Shaping a nanobody against a DUF1735 domain-containing protein

The starting design is a nanobody that rests its three binding loops (CDRs) and part of its framework against a DUF1735 domain-containing protein, or possibly one domain of it. Every structure and binding effect here is inferred by computation, not observed.

Target sequence: MAKFINFNIVGGYDVATGAADASLNGDNLVAVDGILNVKAEAGLGGEYNVVLQLTGGLSCRVTCSTDADATDPAASIPSASNYLALMKKAVNRAITANPGGVKASVILPLDSDDPNIKYDESLRVYWKDILIS

Starting nanobody: QVQLVESGGGLVQAGGSLRLSCAASGYTDSIARIGWFRQAPGKEREGVAAMYWRGSKTLYADSVKGRFTISRDKGKNTVYLQMDSLKPEDTATYYCAADVELGYRSYEYQWGQGTQVTVSS

Folding the sequences together gives this model.
Amino acid sequence: MAKFINFNIVGGYDVATGAADASLNGDNLVAVDGILNVKAEAGLGGEYNVVLQLTGGLSCRVTCSTDADATDPAASIPSASNYLALMKKAVNRAITANPGGVKASVILPLDSDDPNIKYDESLRVYWKDILIS
Amino acid sequence: QVQLVESGGGLVQAGGSLRLSCAASGYTDSIARIGWFRQAPGKEREGVAAMYWRGSKTLYADSVKGRFTISRDKGKNTVYLQMDSLKPEDTATYYCAADVELGYRSYEYQWGQGTQVTVSS
């Protein structure tokens, strides 16, 4: 199993200040041993979030959107029914992965089996920010 | 540390309008963003609209863009959601929520009690 999961931020956007922030871009590693629970939930303004319950009484909120360049971080994620479940599944897949190295990246593809959503490589979902609470 | 009280919910016919209010009190300087969620029975809670406390930037879910407008009185800690062209699908409990700063890059949602909006056909 991977020692870390990775949230690779693209078009980083500080969700708390509302500003594009390229310094957020890149790998953000979370130790698997530190994760107690995973959930996905809706956020403010149409955001979608993964929340990791961490050891030490902490939690980690990771925000995603379809906006590759940080111009609209609340850009709609087309999900007809179960996108939150797909987000949780993607995180659990990364946690249990055997990558041959020490990390596994969390990848959020659109669900191609939903008849109301056409799978399209240009409709990718990107991680935008990671916050602790 | 921040208290949020919603008001203005009610029954309205499809095509009608309603204005929700959220009064914020307590340590309101700690608010980074504030906005509205909604939850219909048997459905997952969804974000509707939000705005930044220090600035004019607003965010909207695609399902409400062009119909709902979030705003705030400057000098007051009251946030409004103007809901126009209401549809039966907008029926839900509406919650005010604030993303409150606890520390450097550390935030937590604080929630109101909710107000019911019912849109009849």
């Amino acid at each position: 199993m991977a020692k870390f999961i990775n949230f690779n931020i693209v078009g980083g956007y500080d969700v708390a200040t509302g500003a594009a922030d390229a310094s957020l871009n890149g790998d953000n590693l979370v130790a698997v041993d530190g994760i107690l629970n995973v959930k996905a939930e809706a956020g403010l303004g149409g955001e979608y979030n993964v929340v990791l319950q961490l050891t030490g009484g902490l939690s980690c909120r990771v925000t995603c959107s379809t906006d590759a360049d940080a111009t609209d971080p609340a850009a709609s994620i087309p999900s007809a029914s179960n996108y939150l479940a797909l987000m949780k599944k993607a995180v659990n897949r990364a946690i249990t992965a055997n990558p041959g190295g020490v990390k596994a990246s969390v990848i959020l593809p659109l669900d191609s089996d939903d008849p109301n959503i056409k799978y399209d490589e240009s409709l990718r979902v990107y991680w935008k920010d990671i916050l602790i609470s | 540390q921040v208290q949020l009280v919603e008001s203005g919910g009610g029954l309205v016919q499809a095509g009608g309008s309603l204005r929700l209010s959220c009064a914020a009190s307590g340590y309101t300087d700690s608010i980074a963003r504030i906005g509205w969620f909604r939850q219909a029975p048997g459905k997952e809670r969804e974000g509707v609209a939000a705005m930044y406390w220090r600035g004019s930037k607003t965010l909207y879910a695609d399902s409400v863009k062009g119909r709902f407008t979030i705003s705030r009185d400057k000098g007051k800690n009251t946030v409004y959601l103007q809901m126009d062209s209401l549809k039966p699908e907008d029926t839900a409990t509406y919650y005010c929520a604030a993303d409150v700063e606890l520390g450097y890059r550390s935030y937590e949602y604080q929630w109101g009690q909710g107000t019911q909006v019912t849109v009849s056909s």

Numbering runs sequentially along each chain, not by an antibody scheme. The binder's R33, F37, A50 and Y109 surround the target's loop residue L44, and R33 forms a salt bridge with target E47. Binder Y52 lies along the target loop from V15 to G18. In CDR3, D99 pairs with target R61, R105 pairs with target D14 and D129, and the backbone hydrogen-bonds to the target strand at I132.

Each trial makes substitutions in the working design, the best so far, and is compared with it. They carry forward only where stated.

Problem. What happens with A to V at position 50, R to D at position 105 and S to F at position 106?

Solution. The variant underperforms badly in silico and cannot be placed reliably. A50 touched target L44, and S106 hydrogen-bonded to target I132. Aspartate at 105 would face the acidic D14 and D129 that arginine paired with, so repulsion is plausible, though no substitution is isolated.

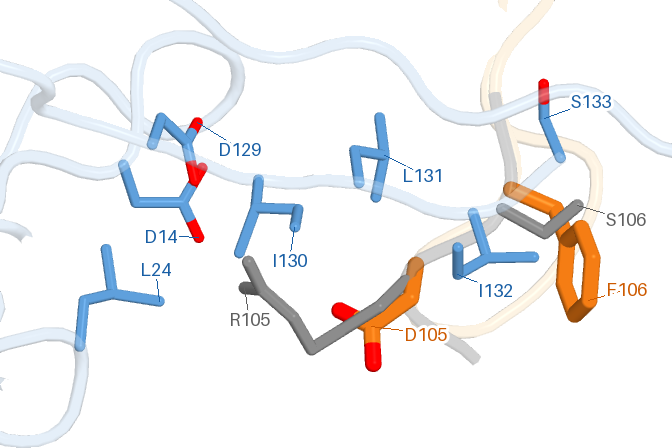
R to D at position 105 and S to F at position 106 near target D14, D129 and I132, with old side chains gray, new ones orange and target residues blue. Throughout, dashed lines are the polar contacts of just the one model drawn; a bond that most other predictions lack is treated as absent in the text.

Problem. How does A to R at position 50, in CDR2, fare alone?

Solution. The predicted effect is strongly negative. Arginine keeps alanine's contact with target L44, reaches G45 and forms a salt bridge with D72. However, binder R33 loses target V15 and binder Y52 loses target A16. The long side chain probably crowds a site suited to a small one.

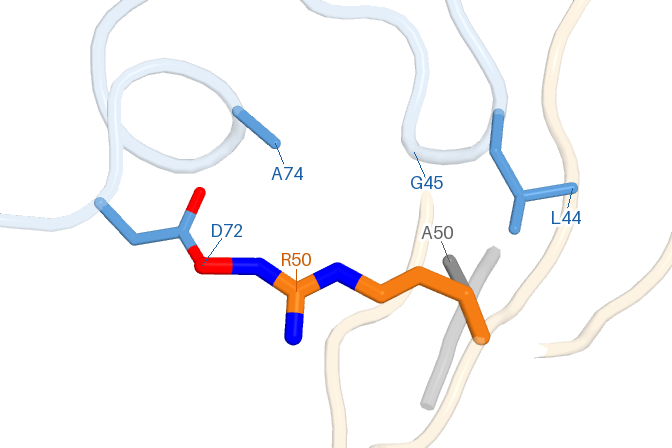
A to R at position 50, with target L44, G45 and D72.

Problem. What does I to V at position 34, in CDR1, do?

Solution. It is predicted to be harmless, with no gain. Both side chains only graze target L44, so removing one carbon probably matters little.

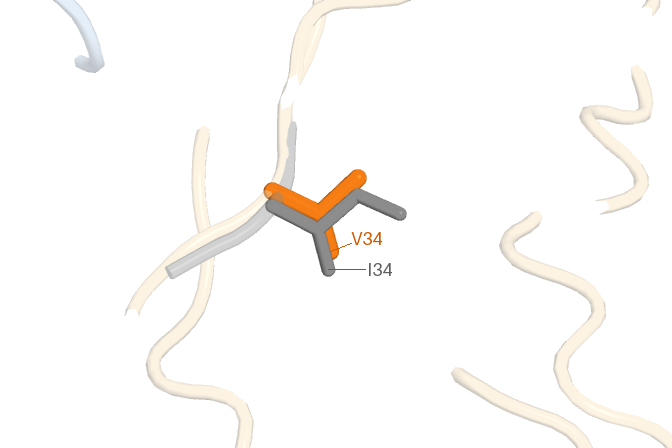
I to V at position 34, with no target residue close enough to draw.

Problem. What follows from D to E at position 99, S to V at position 106 and Y to G at position 109?

Solution. The variant is about level by the score. E99 preserves the salt bridge with target R61 and touches A16. V106 gives up the hydrogen bond to target I132, and G109 abandons tyrosine's contacts with L44 and R61. New contacts may compensate, from binder Y52 and K57 to target P73 and from binder Y104 to target D21.

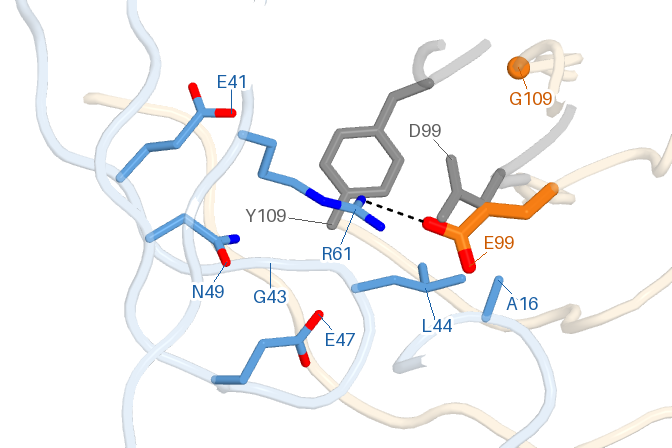
Y to G at position 109 and D to E at position 99, with target A16, L44 and R61.

Problem. Where do R to Y at position 54 and L to D at position 59 leave the design?

Solution. The predicted effect is neutral. Neither residue at 54 engages the target steadily. D59 keeps leucine's contact with target G45, loses A74 and sits near the like-charged D72. This edge of CDR2 seems to tolerate an acid.

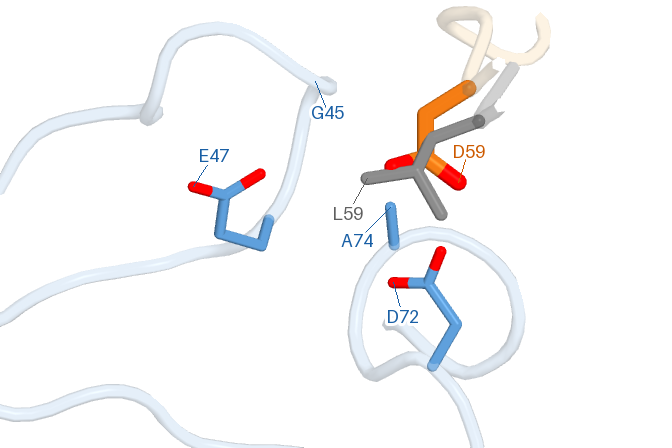
L to D at position 59, with target G45, D72 and A74.

Problem. What about R to Q at position 33, Y to R at position 52 and Y to T at position 109?

Solution. The set is far inferior by the score, and its placement is uncertain. Glutamine cannot reproduce the salt bridge with target E47. The substitutions also remove the rings that lay against target A16 to G18 and against L44 and R61. Any of these losses could contribute.

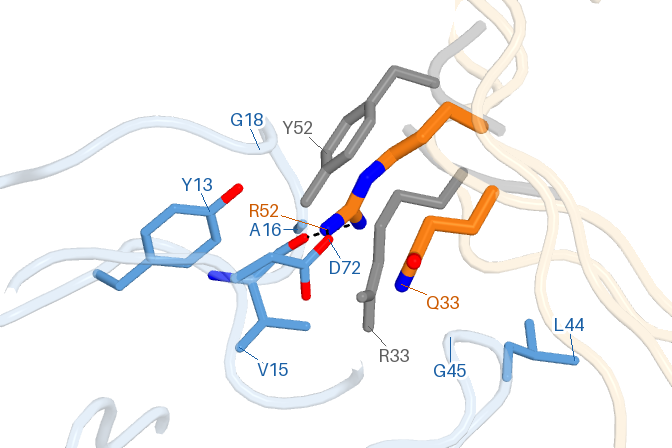
Y to R at position 52 and R to Q at position 33, with target V15, A16, G18 and L44.

Problem. And R to Q at position 33 with Y to R at position 109?

Solution. The pair is predicted to be very harmful, again without a dependable binding mode, although Y52 is intact. The charge facing target E47 disappears, and R109 would bring a positive charge toward target R61. Either could be responsible.

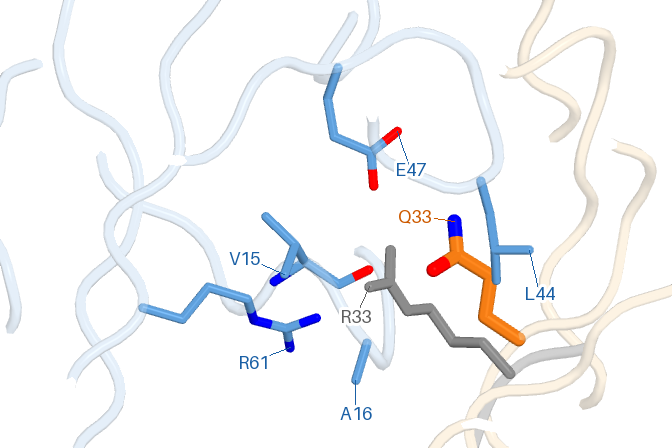
R to Q at position 33, with target V15, L44, E47 and R61.

Problem. How do L to F at position 59 and R to F at position 105 compare?

Solution. They underperform in silico. F59 adds target L44 and G46 to leucine's contacts. F105 merely brushes target L131 and I132, giving up the salt bridges with D14 and D129, and binder Y107 loses its backbone bond to I132. Added nonpolar contact apparently cannot replace this polar network.

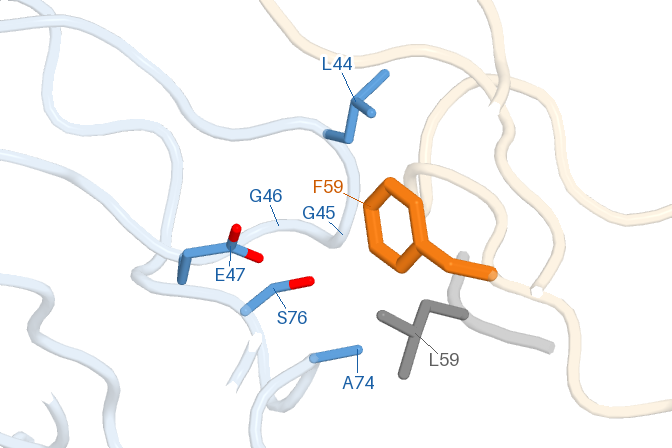
L to F at position 59, with target L44, G45, G46 and A74.

Problem. What comes of R to E at position 33 and Y to K at position 107?

Solution. The predicted effect is severely negative, and no trustworthy complex emerges. E33 would face target E47 with the same charge, while K107 removes the ring that rested on target A16 and L131. Their separate costs are unknown.

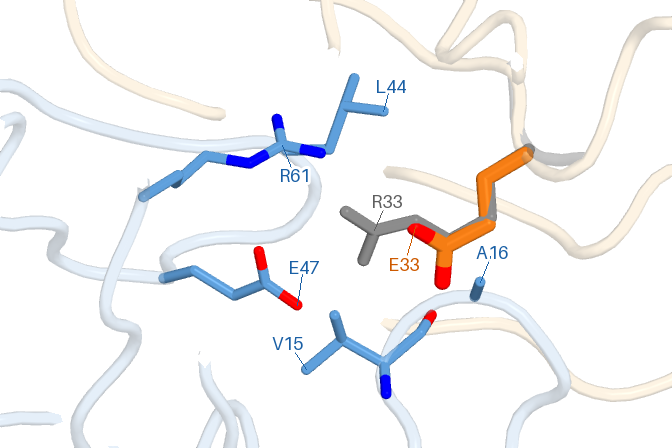
R to E at position 33, overlaid on the working design's pose, with target V15, L44 and E47.

Problem. What does A to V at position 97, at the base of CDR3, change?

Solution. The design performs about the same in silico. Valine settles against target L44, which alanine scarcely reached. There seems to be room for it, but the extra contact brings no evident benefit.

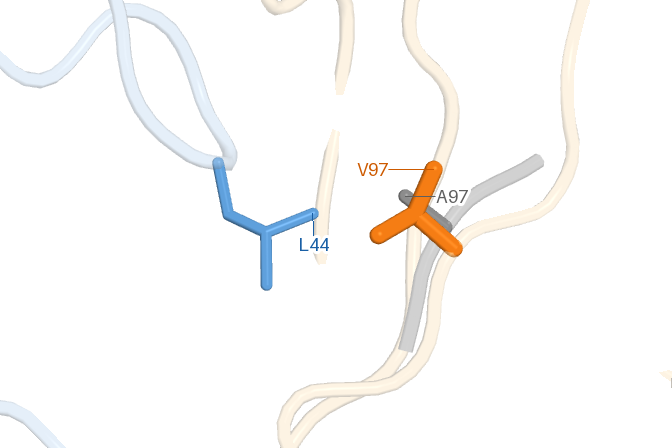
A to V at position 97, with target L44.

Problem. How does the design respond to D to N at position 99?

Solution. It is superior by the score and becomes the working design. Neutral asparagine gives up the salt bridge with target R61 and touches A16. Elsewhere, binder K57 gains a salt bridge with target D72, and binder R105 leans on target D14 and L24. Binder R33 loses V15 but no longer sits near the target's positive R61. The benefit may come from this wider resettling.

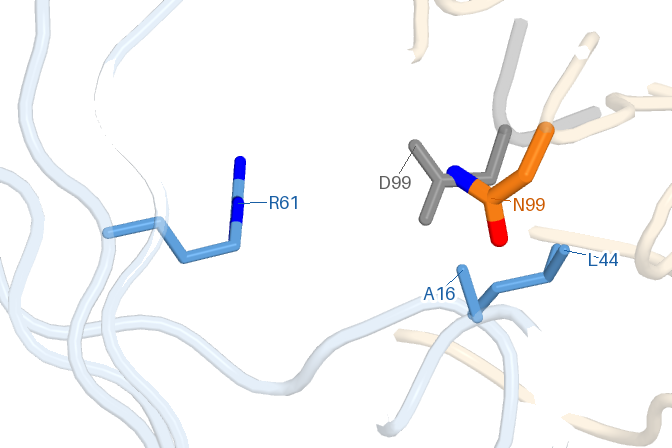
D to N at position 99, with target A16, L44 and R61.

Problem. What happens with R to Y at position 33, G to I at position 35 and R to W at position 105?

Solution. This variant underperforms by a wide margin in silico, with no reliable placement. The aromatic residues cannot form the arginines' salt bridges to target E47, D14 and D129. Isoleucine also adds bulk where glycine skimmed target L44. Lost charge and crowding are both plausible causes.

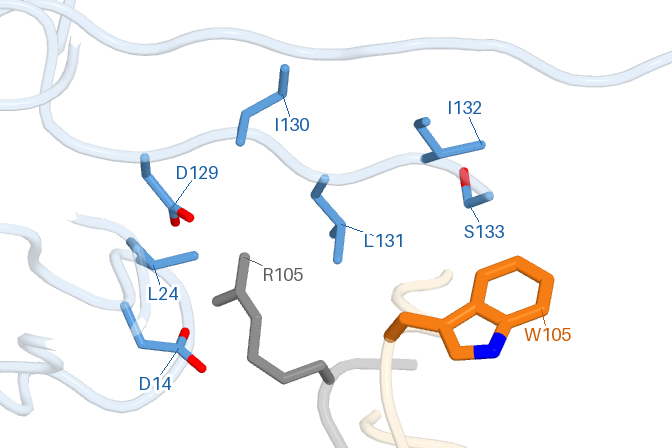
R to W at position 105, overlaid on the working design's pose, with target D14, L24 and D129.

Problem. What is the effect of R to K at position 33?

Solution. It is predicted to be harmful. Lysine keeps the contacts with target A16, L44 and E47 and even hydrogen-bonds to V15, while binder N99 loses A16. These contacts do not readily explain the drop. Arginine's broad, flat tip may fit better, in which case charge alone is insufficient.

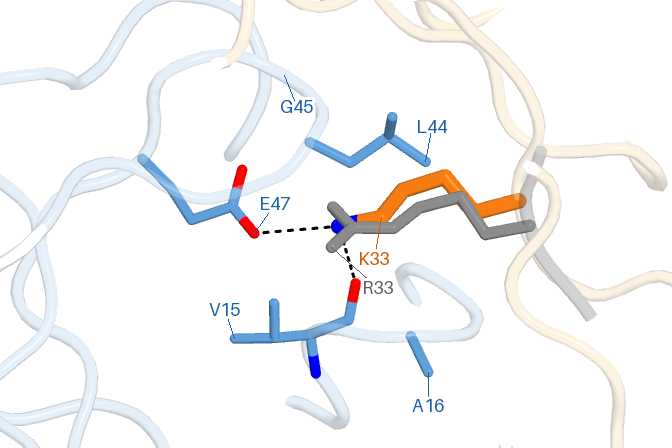
R to K at position 33, with target V15, A16, L44 and E47.

Problem. How do Y to W at position 104, R to K at position 105 and Y to S at position 107 play out?

Solution. The result is greatly inferior by the score, and the binder shifts on the target. W104 moves from the fringe near target D21 onto V15, A16, R61 and L131. K105 leaves the target's acidic pair for V51 and S59, and S107 loses tyrosine's hold around A16 and L131. CDR3 appears to have lost its anchoring.

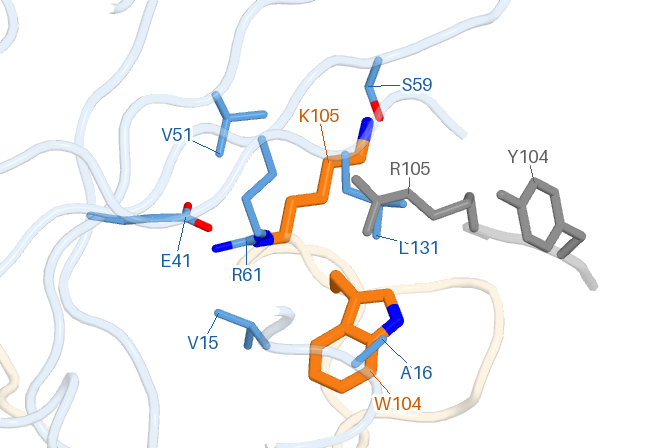
R to K at position 105 and Y to W at position 104, with the earlier binder overlaid on the variant's pose and target V15, V51, S59 and L131 shown.

Problem. What results from L to D at position 59 and S to L at position 106?

Solution. The pair outperforms the working design in silico and is carried forward. D59 retains target G45 and A74, loses A75 and approaches the like-charged D72. Neither residue at 106 makes steady contact here. Binder A49 and Y60 gain backbone hydrogen bonds with target L44 and G45, which may explain the gain. Neither substitution can be credited alone.

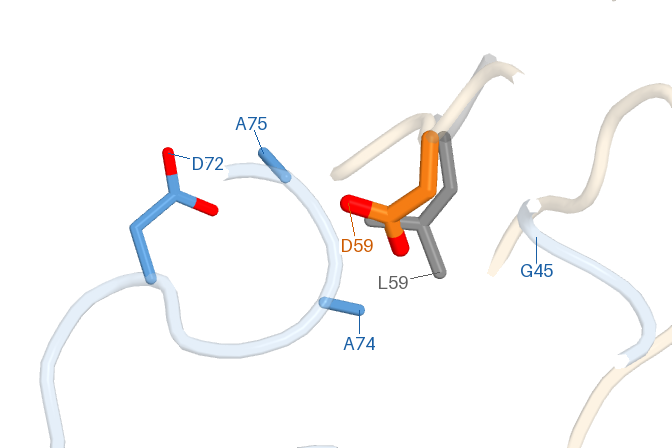
L to D at position 59, with target G45, D72, A74 and A75.

Problem. What about Y to R at position 52, Y to N at position 104 and R to K at position 105?

Solution. The predicted effect is strongly negative, leaving the pose unresolved. Y52 covered target V15 to G18, Y104 hydrogen-bonded to D21, and R105 bound D14, D129 and the I130 backbone. Lysine keeps the charge but offers fewer hydrogen-bond donors, one possible cause among several.

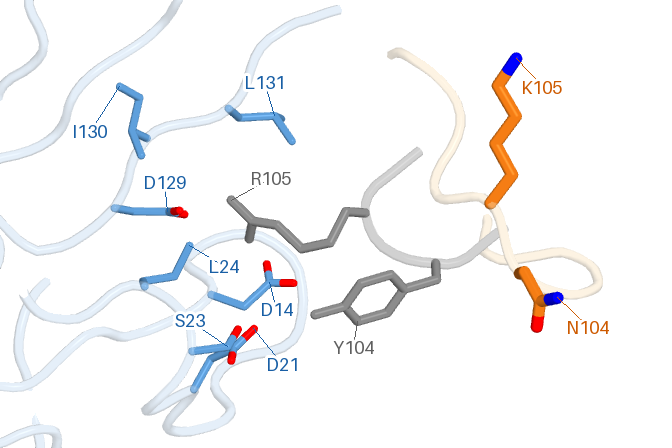
R to K at position 105 and Y to N at position 104, overlaid on the working design's pose, with target D14, D21 and D129.

Problem. What follows from A to V at position 97, N to D at position 99 and E to K at position 108?

Solution. The combination is predicted to be helpful and is kept. V97 closes on target L44, and D99 restores the salt bridge with R61. K108 grazes R61, whereas glutamate had no steady contact. Framework R45 of the binder gains a salt bridge with target E41, though the backbone bond from binder Y60 to target G45 is lost. Valine alone was neutral and asparagine earlier beat aspartate, so context probably matters.

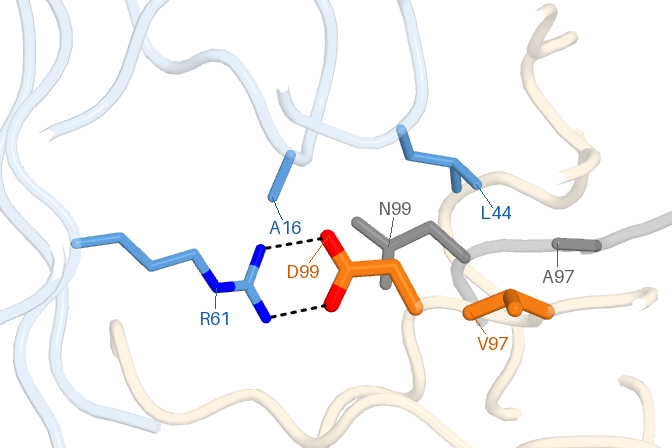
N to D at position 99 and A to V at position 97, with target A16, L44 and R61.

This design is the overall best, far superior to the start by the score, with a confidently predicted interface. It differs from the start by L to D at position 59, A to V at position 97, S to L at position 106 and E to K at position 108.

Final nanobody: QVQLVESGGGLVQAGGSLRLSCAASGYTDSIARIGWFRQAPGKEREGVAAMYWRGSKTDYADSVKGRFTISRDKGKNTVYLQMDSLKPEDTATYYCVADVELGYRLYKYQWGQGTQVTVSS

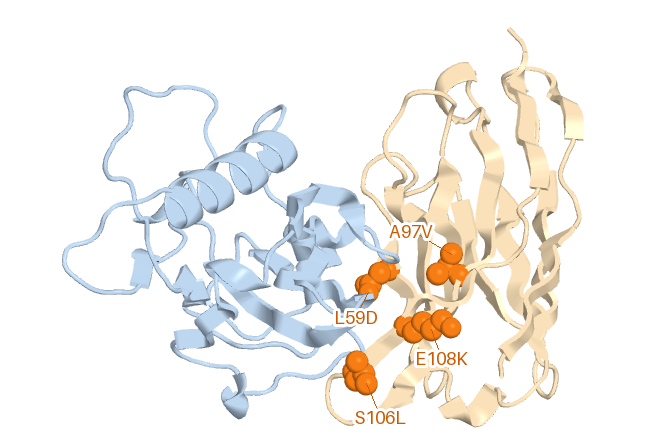
The final complex, with the target pale blue, the binder pale orange and side chains that differ from the start as orange spheres.

The predictions favor arginine at binder position 33, facing target E47, and at 105, facing target D14 and D129. Every variant replacing either fares worse, although only lysine at 33 is tested alone. They also favor keeping tyrosines at binder positions 52 and 107, against the target's A16 loop and L131, on evidence from combined substitutions.

Around target L44, the favored binder has a small residue at 50, nonpolar contact from F37 and V97, and backbone pairing along the target's A42 to L44. Binder positions 34, 54, 59 and 106 allow some variety, and the choice of aspartate or asparagine at 99 seems to depend on context. The predictions argue against a long charged residue at 50, against acids or aromatics in place of the two arginines, and against assuming that an added contact means a better design.